The starting design was an antibody Fv whose heavy-chain loops lay against an acidic, largely helical face of an HPr-rel-A system PqqD family protein from Ornithinimicrobium. All structures here were computed, and every binding outcome is a prediction from a modelled interface, not a measurement.

Target: MSGAGDAKEQTSTWQRDPAWGVADRPEEGDHGGRVYVAPLDTGIIHVLAGPAAVVCRGALAGHDVDAIREVAARELDVERDDVDPAAVRELLDELVSMGLLRRG

Starting design: VH: EVQLLESGGGLVQPGGSLRLSCAASGFLFSLHSMSWVRQAPGKGLEWVSTISASGRKTYDAESVKGRFTISRDNSKNTLYLQMNSLRAEDTAVYYCAKRTSEERDGRLTYKLDPWGQGTLVTVSS VL: QSALTQPRSVSGSPGQSVTISCTGTRSNIGGDYSISWYQQHPGKAPKVIIYDVSKRASGVPDRFSGSKSGNTASLTISGLQAEDEADYYCSASNEKYVLFGGGTKVTVL

Computed backbone of the complex, before any changes:
Amino acid sequence: MSGAGDAKEQTSTWQRDPAWGVADRPEEGDHGGRVYVAPLDTGIIHVLAGPAAVVCRGALAGHDVDAIREVAARELDVERDDVDPAAVRELLDELVSMGLLRRG
Amino acid sequence: EVQLLESGGGLVQPGGSLRLSCAASGFLFSLHSMSWVRQAPGKGLEWVSTISASGRKTYDAESVKGRFTISRDNSKNTLYLQMNSLRAEDTAVYYCAKRTSEERDGRLTYKLDPWGQGTLVTVSS
Amino acid sequence: QSALTQPRSVSGSPGQSVTISCTGTRSNIGGDYSISWYQQHPGKAPKVIIYDVSKRASGVPDRFSGSKSGNTASLTISGLQAEDEADYYCSASNEKYVLFGGGTKVTVL
């Protein structure tokens, strides 16, 4: 959170921007699989792996941060407390900044 | 058990460079932001730099901006601090620290937990 | 010098209480910065003892308590013991910045 403490409604869910395509490969690589994302107009592919893939997958499923942490802990075989909520929100903010996700 | 092990400290002349490393284990390194904090001999704690979990965002104290660069390699579970243009006032024990958060009422709170044991950097002519 | 102001030292006898103040501004302590306290014994790394104003870190005895009022955070050590002799740092942080006080040496008489 920034130092400007906004008392507004905290973003609780996210949606895929329809200008982007997504291909989810949970079986690829090591823990967490991979998620391939691309803007439909350029076709430039971005690859999300491991914890980033799991967080992205949860957001695309409409989960809030608590549910994302729970799913990620299970998929990555760690305790829920090991899935840091600030890090989850930072990853989601990056995906919003990139254009893949919209705040719900 | 979470472990943070700093290395790379030593004696360097003013104007010189050093690269510090912090080997991390026992937690999901790629899902935690990390900080460097230093302590000059006999002095208090001074924040140096913070890097986001992904490594894409960094924040530096004004005293080191432009001279120090924090970075991370999530595939190696390692945090780095590249220190250039070193000055005598940079002499300190450098700690790496794991930034841990909790969410309460939709609001994040932070702490540095745990800290490594530190590595001494001495800048002297 | 330090962004947050702490007394240089406080002292007490075993079993007594001591309180360490940490004064900042409306934009940090008085605002929504996350407030924590770190204990450092000589030659050792700092260790978090209090976070989110008043929550004790795992393994920290309940004789340590934290509070805040206005622009001032406070750490109280009740039932002072010899092992509490250490330096104590307050900290206020947000997503970007980490502020520390200058530190307070606690002496057990």

Numbering runs sequentially along each chain. H: and L: mark the antibody's heavy and light chains, and unprefixed residues belong to the target.

In CDR-H1, H:Leu28 rested on Val78, H:Leu31 on Pro51, Val83 and Ala87, and H:His32 on Asp82 and Asp84. In CDR-H2, H:Ser54 hydrogen-bonded to Glu94, which also formed a salt bridge with H:Arg56. In CDR-H3, H:Ser101 hydrogen-bonded to Asp84 and the Ala86 backbone, while H:Glu103 and H:Leu108 lay against Pro85. Each step was made on the template, meaning the best design up to that point.

Predicted engagement of the target by the H:S101I variant waned sharply. The serine had bonded to Asp84 through both backbone and side chain, and the isoleucine variant could not be placed reliably. A bulky side chain without a hydroxyl probably could not fit this polar site.

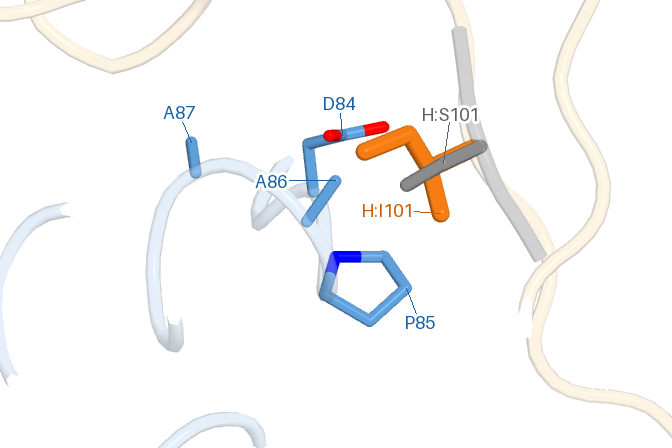
H:S101I overlaid on the template's pose near Asp84 and Ala86, with the old side chain gray, the new one orange and target residues blue. Dashes in these pictures mark polar contacts in a single prediction; a bond that most other predictions lack is treated as absent in the text.

Judged against the template, H:S30E + H:E103L + H:R104K improved predicted binding. H:Glu103 had formed a salt bridge with Arg89 but also sat near the like charge of Asp66. Leucine gave up both interactions and lay against Val65 and Pro85, a plausible gain in nonpolar contact. H:Glu30 settled against Pro51, which serine had only grazed, and neither residue at H:104 held a steady contact. No mutation could be credited alone, and all three were carried forward.

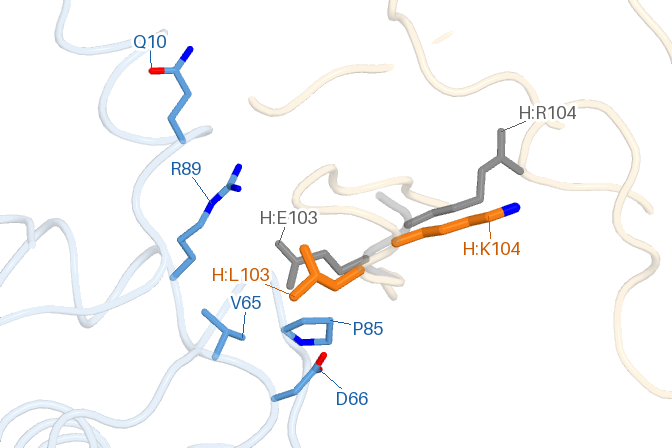
H:E103L + H:R104K with Val65, Asp66, Pro85 and Arg89.

With H:H32L, affinity was predicted to fall steeply. Histidine had lain against Asp82 and Asp84, whereas leucine kept only Asp84. A polar ring probably suited these carboxylates better than an aliphatic side chain.

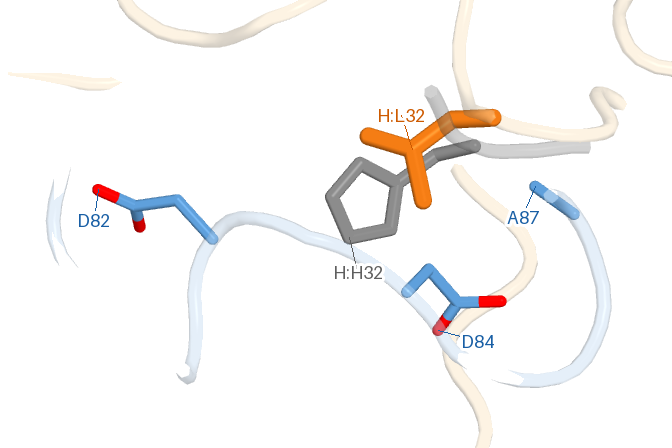
H:H32L with Asp82, Asp84 and Ala87.

For H:S101D + H:E102D, binding was expected to drop far below the template's. No dependable pose emerged. H:Glu102 had only brushed Pro85, so the likelier cause was replacing the hydrogen-bonding serine with a negative charge beside Asp84, though the two mutations were not separated.

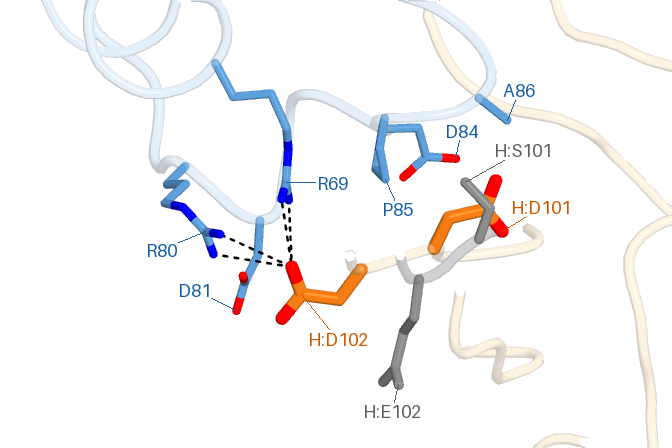
H:S101D + H:E102D with Asp81, Asp84, Pro85 and Ala86.

Modelled engagement by the H:S54T variant intensified. Serine had bonded to Glu94, but threonine lay against Glu90, a helical turn away, and bonded to it through backbone and side chain. H:Arg56 lost its close packing with Glu94 while keeping the salt bridge. The added methyl group may have helped seat the hydroxyl at Glu90. This variant became the template.

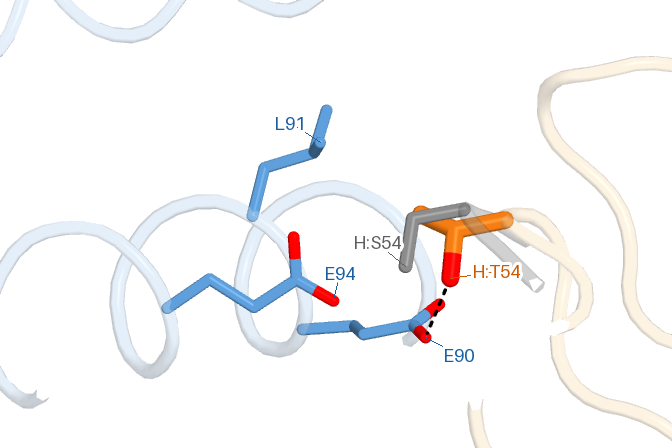
H:S54T with Glu90, Leu91 and Glu94.

Relative to the template, H:E30V + H:E102L greatly diminished predicted binding. The shorter valine at H:30 hardly reached Pro51, where glutamate had made good contact. Leucine at H:102 skimmed Pro85 just as glutamate had. The weakened Pro51 contact may have contributed, but the contacts did not explain so large a loss.

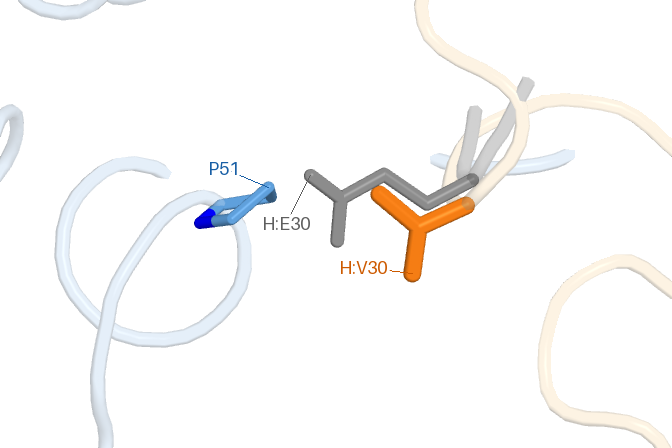
H:E30V beside Pro51.

With H:R99K + H:T100P, affinity was predicted to increase. Both original residues had only grazed Asp84. Proline still did so, and lysine made no lasting contact. The gain appeared in CDR-H1, where H:Leu28 now met Asp82 and formed a backbone hydrogen bond to it. The pair may have acted indirectly, perhaps with proline stiffening the base of CDR-H3. Both mutations entered the template.

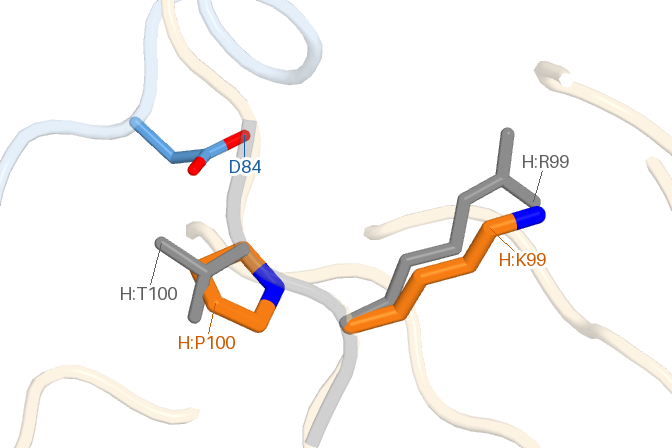
H:R99K + H:T100P near Asp84.

For H:K57N, binding was expected to stay about level with the template's. Lysine had been at the edge of Glu90, and asparagine hydrogen-bonded to it. The new bond may only have offset the loss of a positive charge near an acidic surface. The template kept H:Lys57.

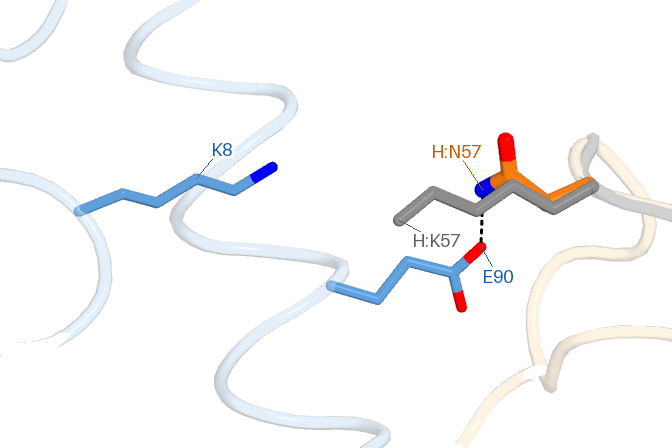
H:K57N with Lys8 and Glu90.

Predicted engagement by the H:H32Y + H:T54L variant waned. Tyrosine kept histidine's contacts and added hydrogen bonds to the backbone of Asp81 and Asp82, but H:Leu28 lost its hold on Asp82. Leucine at H:54 spread over Glu90, Leu91 and Glu94, keeping the backbone bond to Glu90 but lacking the hydroxyl bond. Either loss could have outweighed the added contacts.

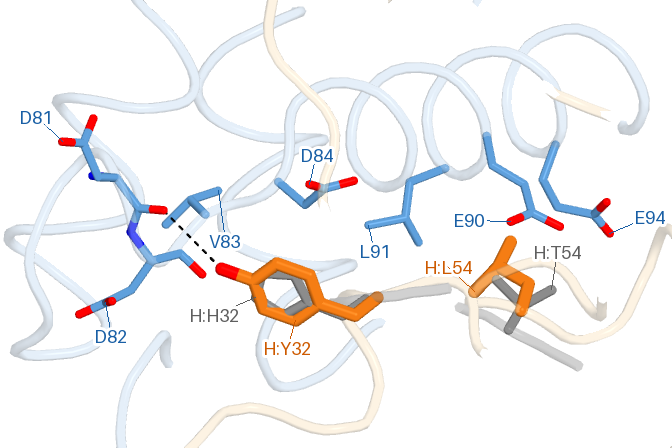
H:H32Y + H:T54L with Asp81, Asp82, Asp84, Glu90, Leu91 and Glu94.

Judged against the template, H:F27L + H:L28P left predicted binding about the same. Position H:27 lost only a marginal contact with Asp82. Proline at H:28 still covered Val78 and Asp82 but, having no amide hydrogen, gave up the backbone bond. H:His32 gained a bond to the Asp82 backbone and H:Thr54 reached Leu91, while H:Leu31 left Ala87 and H:His32 left Asp84. These shifts apparently cancelled, and the pair was not kept.

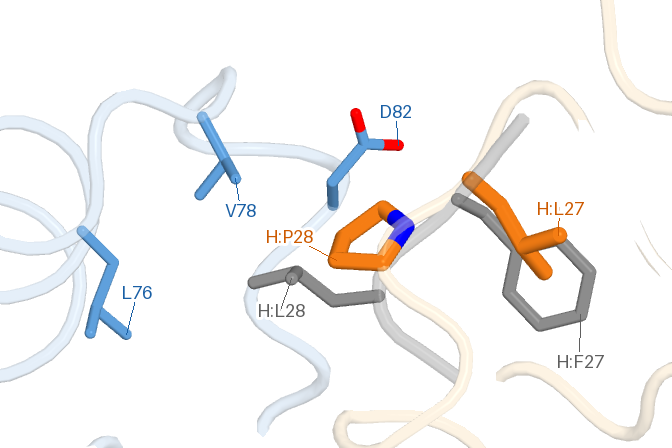
H:F27L + H:L28P with Leu76, Val78 and Asp82.

With H:P100T + H:S101T + H:L108I, affinity was predicted to fall heavily. The variant had no reliable placement. Threonine at H:100 had been tolerated earlier, which pointed toward the other mutations. Branching next to the backbone may have crowded the H:101 site at Asp84 despite the retained hydroxyl, or spoiled the fit of H:108 over Pro85 and Ala86.

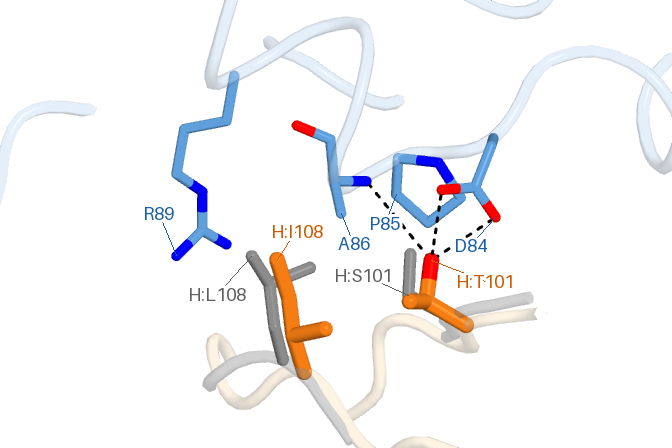
H:S101T + H:L108I with Asp84, Pro85, Ala86 and Arg89.

For H:T54D, binding was expected to decrease drastically. Threonine had donated hydrogen bonds to Glu90, and the aspartate variant yielded no trustworthy pose. A carboxylate facing Glu90 and Glu94 was probably repelled.

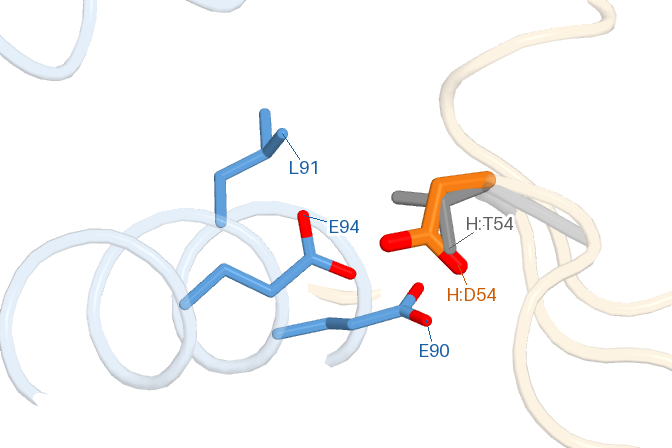
H:T54D overlaid on the template's pose near Glu90, Leu91 and Glu94.

Modelled engagement by the H:E102G variant weakened. Both residues made only glancing contact with Pro85, so the contacts offered no explanation. Glycine may have loosened the loop next to H:Ser101.

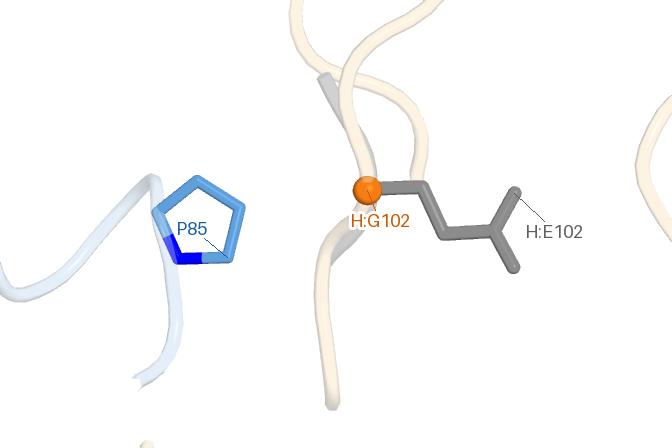
H:E102G beside Pro85.

Relative to the template, H:P100S + H:L108S greatly reduced predicted binding. Serine at H:108 bonded to Arg89 but no longer covered Pro85 and Ala86, probably a poor exchange for leucine's nonpolar contact. Position H:100 remained at the fringe of Asp84, while H:Leu28 lost its packing against Asp82, so removing the proline may also have mattered.

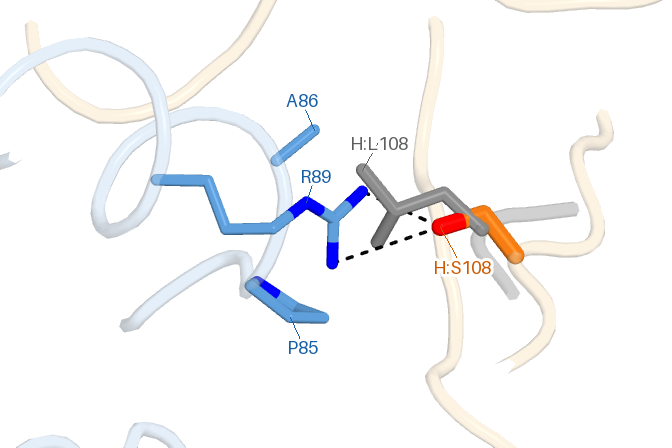
H:L108S with Pro85, Ala86 and Arg89.

With H:E30K + H:S52R + H:R56Y, affinity was predicted to drop sharply. Lysine at H:30 retained the Pro51 contact. Arginine at H:52 lay against Glu90 without the hydrogen bond that serine had made, and tyrosine at H:56 hardly reached Glu94, losing the salt bridge. The lost polar bonds were the likely cost, and positive charges placed elsewhere did not make up for them.

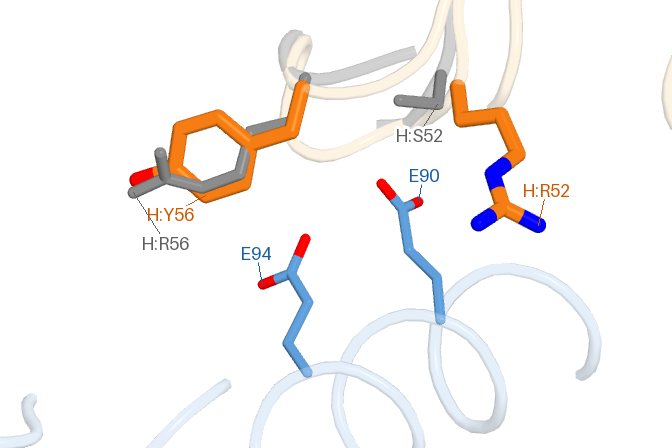
H:S52R + H:R56Y with Glu90 and Glu94.

The best design overall carried H:S30E + H:S54T + H:R99K + H:T100P + H:E103L + H:R104K. It was predicted to bind far better than the starting design, with a confidently modelled interface.

Final design: VH: EVQLLESGGGLVQPGGSLRLSCAASGFLFELHSMSWVRQAPGKGLEWVSTISATGRKTYDAESVKGRFTISRDNSKNTLYLQMNSLRAEDTAVYYCAKKPSELKDGRLTYKLDPWGQGTLVTVSS VL: QSALTQPRSVSGSPGQSVTISCTGTRSNIGGDYSISWYQQHPGKAPKVIIYDVSKRASGVPDRFSGSKSGNTASLTISGLQAEDEADYYCSASNEKYVLFGGGTKVTVL

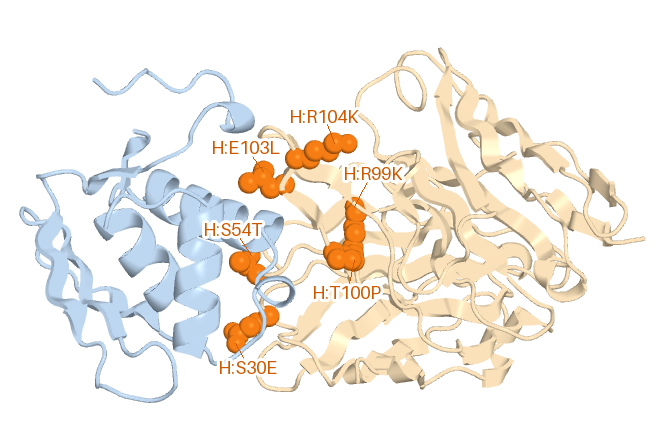
The whole final complex, with the target pale blue, the binder pale orange and side chains that differ from the start shown as orange spheres.

The predictions favored small hydrogen-bond donors at the target's carboxylates: serine at H:101 for Asp84, and serine at H:52 and threonine at H:54 for Glu90. They also favored histidine at H:32 beside Asp82 and Asp84, and arginine at H:56 for Glu94. The nonpolar patches suited leucine, with H:28 on Val78, H:31 on Pro51, Val83 and Ala87, and H:103 and H:108 around Pro85. Glutamate at H:30 and the H:Lys99 and H:Pro100 pair were favored too, though never tested singly.

The models argued against any of the tested replacements for H:Ser101, acidic side chains facing Asp84 or Glu90, leucine at H:32 and glycine at H:102. Added hydrogen bonds brought no predicted gain in variants that also gave up existing contacts.